Scientist: The target is a DUF771 domain-containing protein from Lactobacillus terrae: MPQMQANLNLDDEYFKTIVNEEISKAMKQLVTYPAVLTKEKAIEYSGFGEKRLMKTFRTFKDELDVENGGCIYYPTEGQGYKINRKGFDEFLEKYMLEIIDMKVN

The starting antibody Fv has heavy (HC) and light (LC) chains, each numbered sequentially: VH: EVQLVESGGGLVQPGGSLRLSCAASGFTFRRSFIHWVRQAPGKGLEWVASIFVGDGETYYADSVKGRFTISADTSKNTAYLQMNSLRAEDTAVYYCARRRNYALQYWGQGTLVTVSS VL: DIQMTQSPSSLSASVGDRVTITCRASQRVTPNDNLAWYQQKPGKAPKLLIYSASTLQSGVPSRFSGSRSGTDFTLTISSLQPEDFATYYCQQVDYDNRATFGQGTKVEIK

The predicted pose of the binder on its target:
Amino acid sequence: MPQMQANLNLDDEYFKTIVNEEISKAMKQLVTYPAVLTKEKAIEYSGFGEKRLMKTFRTFKDELDVENGGCIYYPTEGQGYKINRKGFDEFLEKYMLEIIDMKVN
Amino acid sequence: EVQLVESGGGLVQPGGSLRLSCAASGFTFRRSFIHWVRQAPGKGLEWVASIFVGDGETYYADSVKGRFTISADTSKNTAYLQMNSLRAEDTAVYYCARRRNYALQYWGQGTLVTVSS
Amino acid sequence: DIQMTQSPSSLSASVGDRVTITCRASQRVTPNDNLAWYQQKPGKAPKLLIYSASTLQSGVPSRFSGSRSGTDFTLTISSLQPEDFATYYCQQVDYDNRATFGQGTKVEIK
């Protein structure tokens, strides 16, 4: 019986395609966030649902509001939320249990 | 200077309706929590309702839920308490207050509501 | 809902006395001990004295102080003055943004 040698001469273009697809997939899984978040980006960034995050913003407003030295610019006419990401991280580290334990209905 | 001025109190029969107003100035009304707190004659303070003006989310005491409605008009910097199906036990001075630091830092002068036959 | 149990319901004291009023929350629901103390005189709106359990509101005399131990909160008047005869209330905001008050403590002249 002839030895069937599996000659895996990977076509260079085929191999490059597979590698590029895996790099593109890995890069799509890398999520980068700007220093200042919109409401929508803060929901995505925190991993909380919208109802929970909005209740958090209302409930902790006195601590979060930039007017009180916090990290969130609360909306005015024509302006949406602006969330400083570093301050938001510090807030989440401090209050994670309280936020998770809140009832949202 | 922060000011809150209540109006619209008066005498009303049981089952009647009344709308209170709270005119606000000296702060960013759209970004505020506004509360209504009442005090029956000779009694303690009782929280009634709250609104976060920014998104219109409202909160009610169980004693008034379904009968009272808190609302806000940002064009007039004014909060309202619509009181329906009034009862004798709703007789009180009604205060509006602005929350800051989780406390009611600024209060109006109050407006008297009397529910009596 | 949290319940605020305030004691005593009334007390009599003389000018210069140290007065202590307590407030107990039925549960711990707030992240910063957001208990506030108010003073109210007849015919007047309440006046904020203390917020965040122990922080003195601007313009309030330093004889007023607040403290916390667990769910027990204390308002202390170190040396009672004639203008301090009033009714005092504690209050907390819960996670549903309800502003729950204690029943009040009337401080009367002896």

All structures and binding outcomes here are predicted, not measured.

HC Tyr102 lies against target Phe60 and Asp62, its backbone hydrogen-bonding to Asp62. What does Tyr102Phe do?

Colleague: Computed binding goes down sharply. The mutant cannot be placed reliably, so the hydroxyl's importance is only an inference.

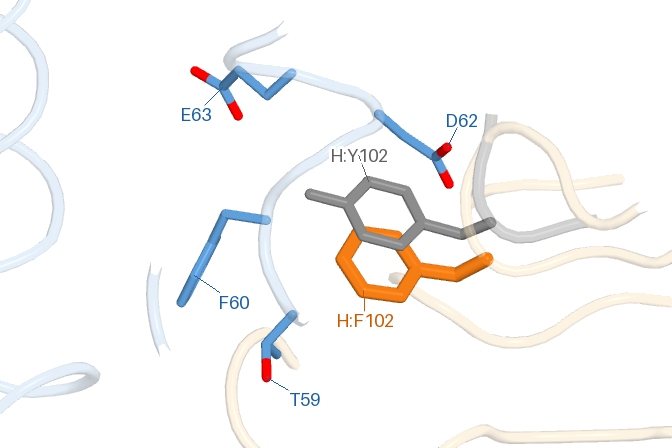
HC Tyr102Phe beside target Phe60 and Asp62, with the old side chain gray, the new orange and target residues blue. Dashes in these pictures mark polar contacts in a single prediction; only those that persist from model to model count as bonds in the text.

Scientist: HC Asp55 forms a salt bridge with target Arg58. What about Asp55Tyr?

Colleague: Predicted binding is essentially unchanged. Tyrosine meets target Pro75 and hydrogen-bonds to Tyr81, perhaps offsetting the loss of the bridge and of nearby contacts with target Tyr74 and Thr76.

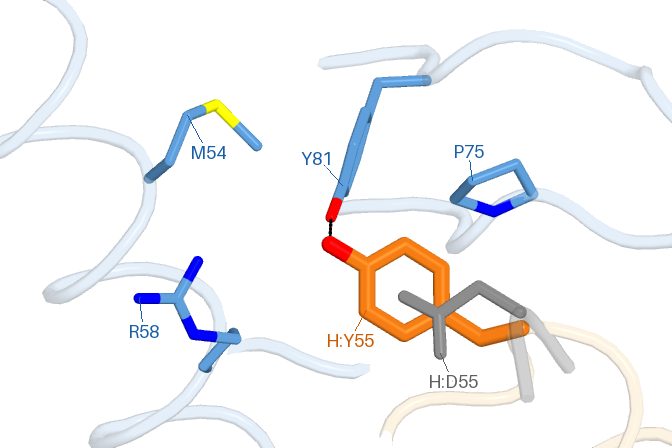
HC Asp55Tyr near target Arg58, Pro75 and Tyr81, with the old binder overlaid on the new pose.

Scientist: And HC Tyr59Trp, where tyrosine hydrogen-bonds to target Arg58?

Colleague: It is far inferior by the score, with no dependable binding geometry. The bulkier ring, lacking a hydroxyl, may fit poorly there.

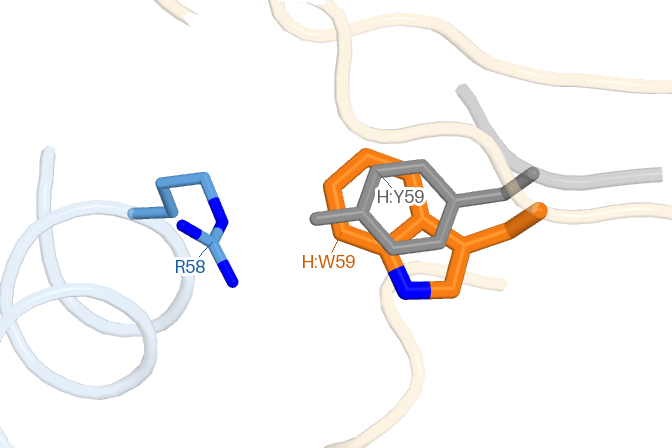
HC Tyr59Trp beside target Arg58.

Scientist: HC Glu57 rests against target Arg58. How does Glu57Asp fare?

Colleague: Predicted affinity is lower. Aspartate keeps that contact and adds a salt bridge, but HC Arg31 loses its hydrogen bond to the target Tyr74 backbone. The shorter acid may engage Arg58 at a cost to the surrounding fit.

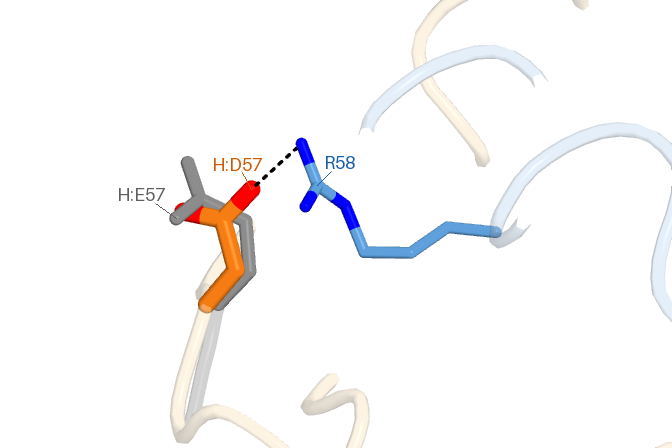
HC Glu57Asp beside target Arg58.

Scientist: LC Tyr95 touches target Met102, and its backbone hydrogen-bonds to target Thr59. What happens with Tyr95Ile?

Colleague: It is predicted to be tolerated, without gain. Isoleucine retains both interactions and adds packing against target Thr59 and Phe60, suggesting that the ring is dispensable.

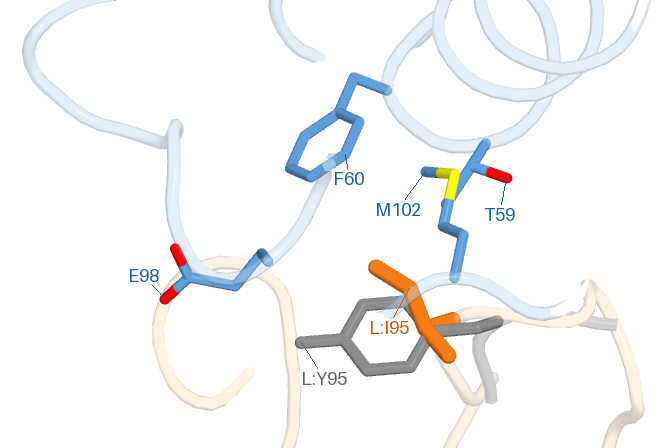
LC Tyr95Ile among target Thr59, Phe60 and Met102.

Scientist: What of LC Pro31Trp? The proline sits against the target's Phe60 and Tyr95.

Colleague: Computed binding stays about level. Tryptophan keeps both neighbors and reaches target Thr59, so there seems to be room for bulk but little reward.

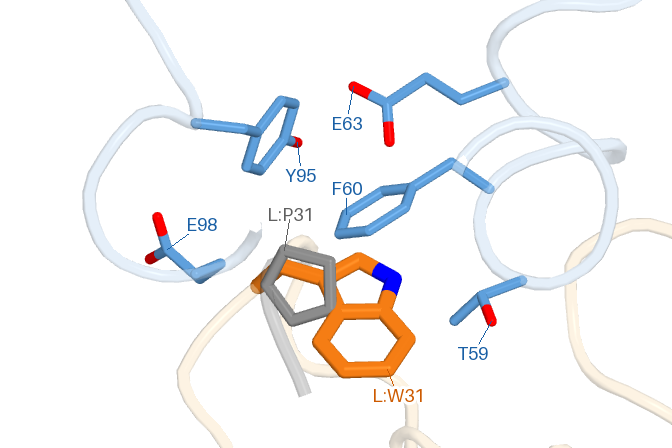
LC Pro31Trp near target Thr59, Phe60 and Tyr95.

Scientist: HC Phe33 leans on target Arg58. What follows from Phe33Gln?

Colleague: Predicted affinity is similar. Glutamine contacts target Lys61 instead, while HC Tyr59's bond to Arg58 and some packing against target Tyr74 disappear. The contacts don't explain why this costs so little.

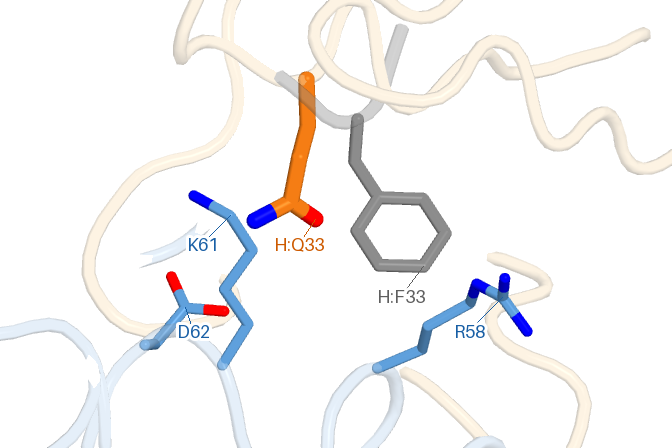
HC Phe33Gln near target Arg58 and Lys61.

Scientist: And HC Arg100Leu, where arginine hydrogen-bonds to target Asn68?

Colleague: The mutant is comparable by the score. Leucine only grazes target Asp62 and Asn68, so that hydrogen bond probably contributes little.

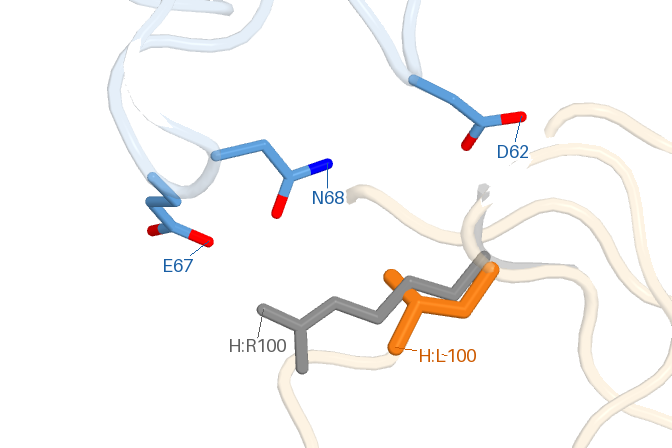
HC Arg100Leu near target Asp62 and Asn68.

Scientist: Back at HC Tyr102, against target Phe60 and Asp62, what does Tyr102Asp do?

Colleague: Predicted binding is greatly reduced, and the pose is uncertain. Losing the ring while placing an acid near target Asp62 and Glu63 is plausibly unfavorable.

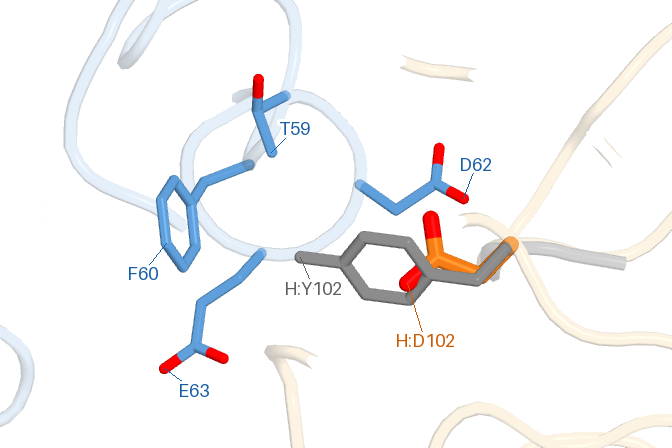
HC Tyr102Asp near target Phe60, Asp62 and Glu63.

Scientist: How about HC Tyr102Ser at the same spot?

Colleague: That is predicted to be severely damaging, again without a trustworthy pose. Serine is neutral, so repulsion alone cannot explain this position; a hydroxyl without the ring's reach seems insufficient.

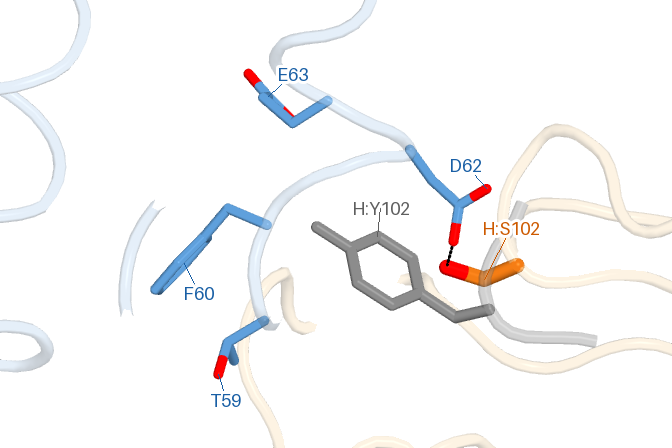
HC Tyr102Ser near target Phe60 and Asp62.

Scientist: LC Asn97 hydrogen-bonds to target Thr59. What comes of Asn97Gly?

Colleague: Computed binding goes down, and no reliable arrangement emerges. Glycine removes the amide and may loosen the loop.

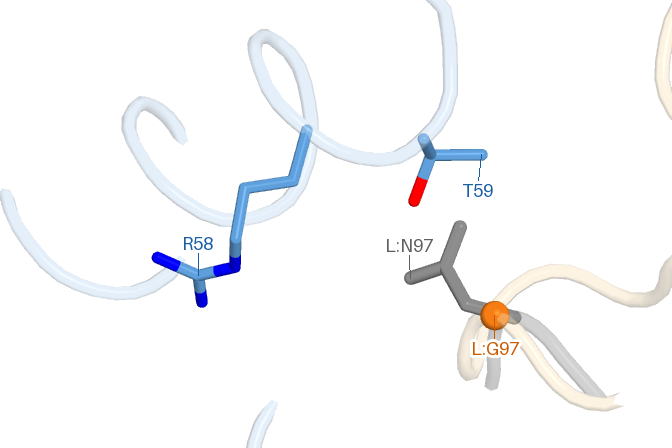
LC Asn97Gly near target Arg58 and Thr59.

Scientist: And LC Asn97Thr, replacing that same partner of target Thr59?

Colleague: It is inferior by the score, with its placement unresolved. Polarity alone seems insufficient; asparagine's reach and shape may matter.

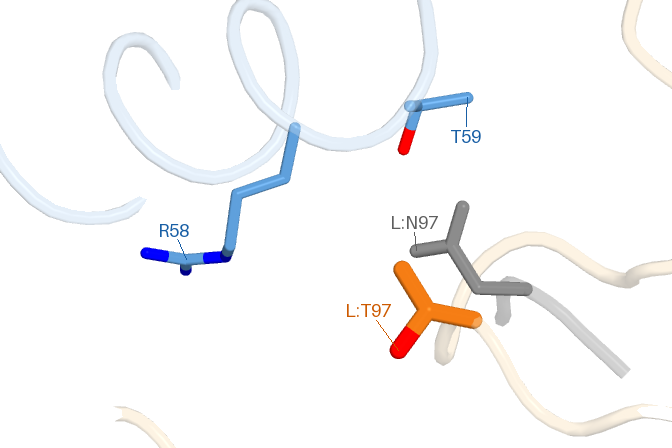
LC Asn97Thr near target Arg58 and Thr59.

Scientist: HC Gly54 has no consistent contact with the target. What does Gly54Val do?

Colleague: Predicted binding is improved, so this mutant replaces the starting sequence as the best design so far. Valine settles against target Pro75, and this nonpolar contact probably outweighs HC Phe33's lost contact with target Arg58.

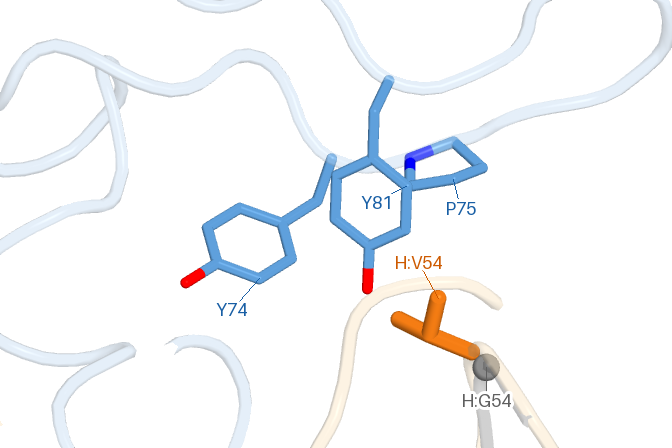
HC Gly54Val near target Tyr74, Pro75 and Tyr81.

Scientist: With that valine carried forward, LC Asn32 touches and hydrogen-bonds to target Tyr95. What about Asn32Met?

Colleague: Predicted affinity hardly moves, so asparagine stays. Methionine finds no lasting partner, but shifts elsewhere, including a salt bridge from HC Arg31 to target Asp65, may compensate.

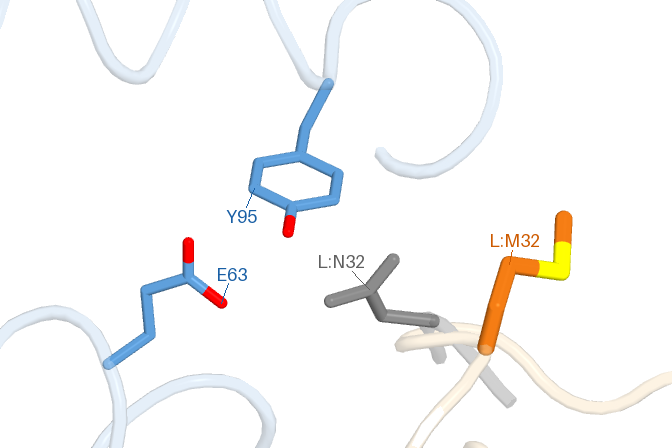
LC Asn32Met near target Glu63 and Tyr95.

Scientist: HC Tyr102 now hydrogen-bonds to target Glu63, besides contacting Phe60 and Asp62. How does Tyr102Phe fare in this setting?

Colleague: It is inferior by the score to the best design so far. Phenylalanine keeps the backbone bond and lies against target Thr59 and Phe60, but the Glu63 bond is gone, and LC Pro31 loses contact with Phe60. This again suggests that the hydroxyl matters.

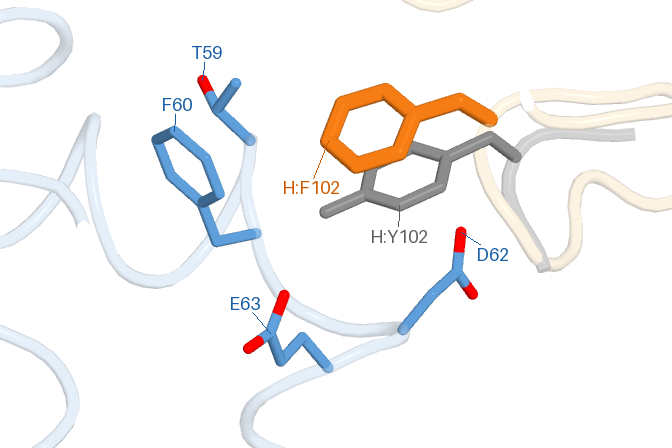
HC Tyr102Phe among target Thr59, Phe60, Asp62 and Glu63.

Scientist: LC Tyr95 now touches target Phe60, Glu98 and Met102, with its backbone bonded to Thr59. What does Tyr95Phe change?

Colleague: Computed binding holds roughly steady, and tyrosine is retained. Phenylalanine loses only the Phe60 contact. As with isoleucine, the backbone bond and Met102 packing survive, which may be enough.

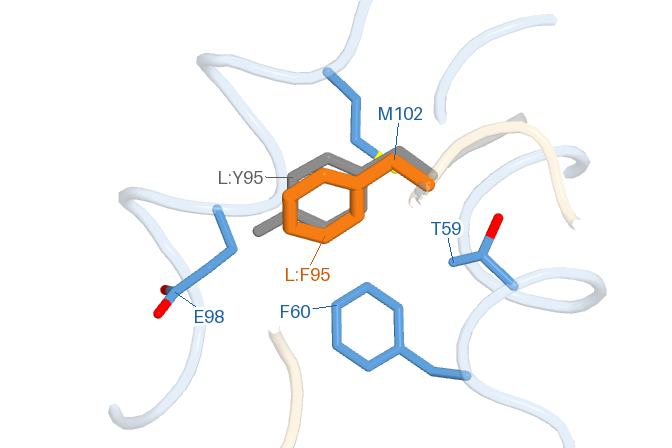
LC Tyr95Phe among target Thr59, Phe60, Glu98 and Met102.

Scientist: HC Arg30 rests on target Thr76. What about Arg30Ser?

Colleague: The replacement is predicted to be advantageous and joins HC Gly54Val in the best design so far. Serine merely brushes target Pro75 and Thr76, and HC Tyr59 loses its bond to target Arg58. The contacts don't explain the gain, though shedding a long, flexible side chain might ease the fit.

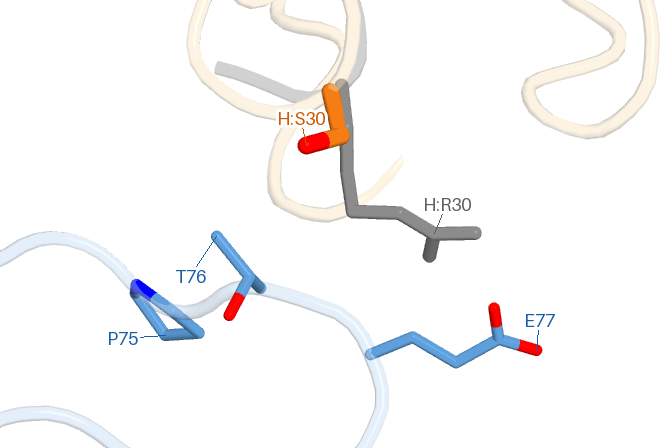
HC Arg30Ser near target Pro75, Thr76 and Glu77.

Scientist: On that background, HC Glu57 still lies against target Arg58. What does Glu57Asp do here?

Colleague: Predicted affinity is much lower, so glutamate stays. Aspartate again forms a salt bridge with Arg58, and HC Tyr59 regains its hydrogen bond. These contacts don't account for the drop, and they show that added bonds need not improve a design.

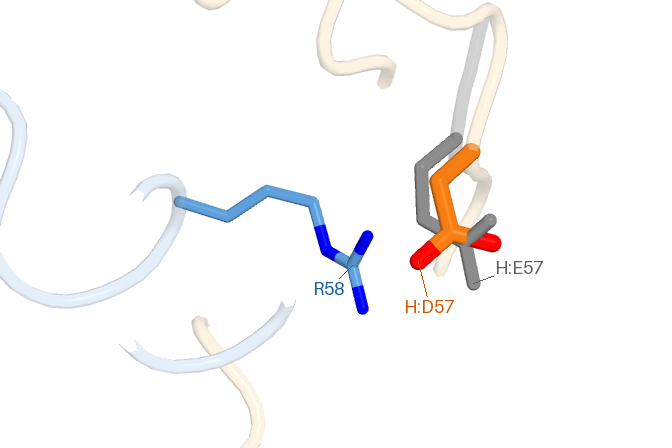
HC Glu57Asp beside target Arg58.

Scientist: Which design is best overall?

Colleague: The one carrying HC Gly54Val and HC Arg30Ser. It is far superior to the start by the score, with moderate confidence in its predicted interface.

Its sequence is: VH: EVQLVESGGGLVQPGGSLRLSCAASGFTFSRSFIHWVRQAPGKGLEWVASIFVVDGETYYADSVKGRFTISADTSKNTAYLQMNSLRAEDTAVYYCARRRNYALQYWGQGTLVTVSS VL: DIQMTQSPSSLSASVGDRVTITCRASQRVTPNDNLAWYQQKPGKAPKLLIYSASTLQSGVPSRFSGSRSGTDFTLTISSLQPEDFATYYCQQVDYDNRATFGQGTKVEIK

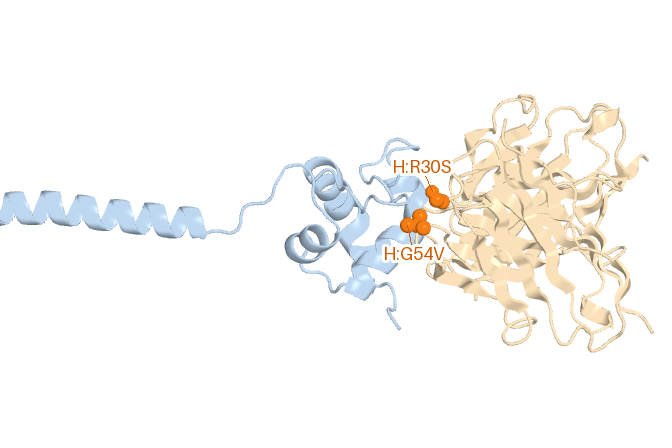
The final complex, with the target pale blue, the binder pale orange, and HC Arg30Ser and Gly54Val as orange spheres.

Scientist: So what does this target want from a binder?

Colleague: The predictions favor a close fit around the target's helical stretch from Lys55 to Glu63. At its acidic end, they prefer tyrosine at HC 102, apparently for both ring and hydroxyl, while HC Arg99 pairs with target Asp62. Target Thr59 takes hydrogen bonds from LC Asn97 and the backbone of LC 95, where tyrosine, phenylalanine and isoleucine all serve. LC Asp96 pairs with target Lys55, and HC Phe52 and Glu57 lie against target Arg58.

Along the neighboring target loop, HC Arg31 forms a salt bridge with Glu67 and contacts Tyr73 through Thr76. Here the predictions favor nonpolar valine at HC 54, against target Tyr74 and Pro75, and small serine at HC 30. The roles of HC Arg31, Phe52 and Arg99 and of LC Asp96 rest on modelled contacts alone.

HC 33, 55 and 100 and LC 31 and 32 each tolerate a quite different side chain. The predictions disfavor phenylalanine, aspartate or serine at HC 102, tryptophan at HC 59, glycine or threonine at LC 97, and aspartate at HC 57, even though it gains a salt bridge.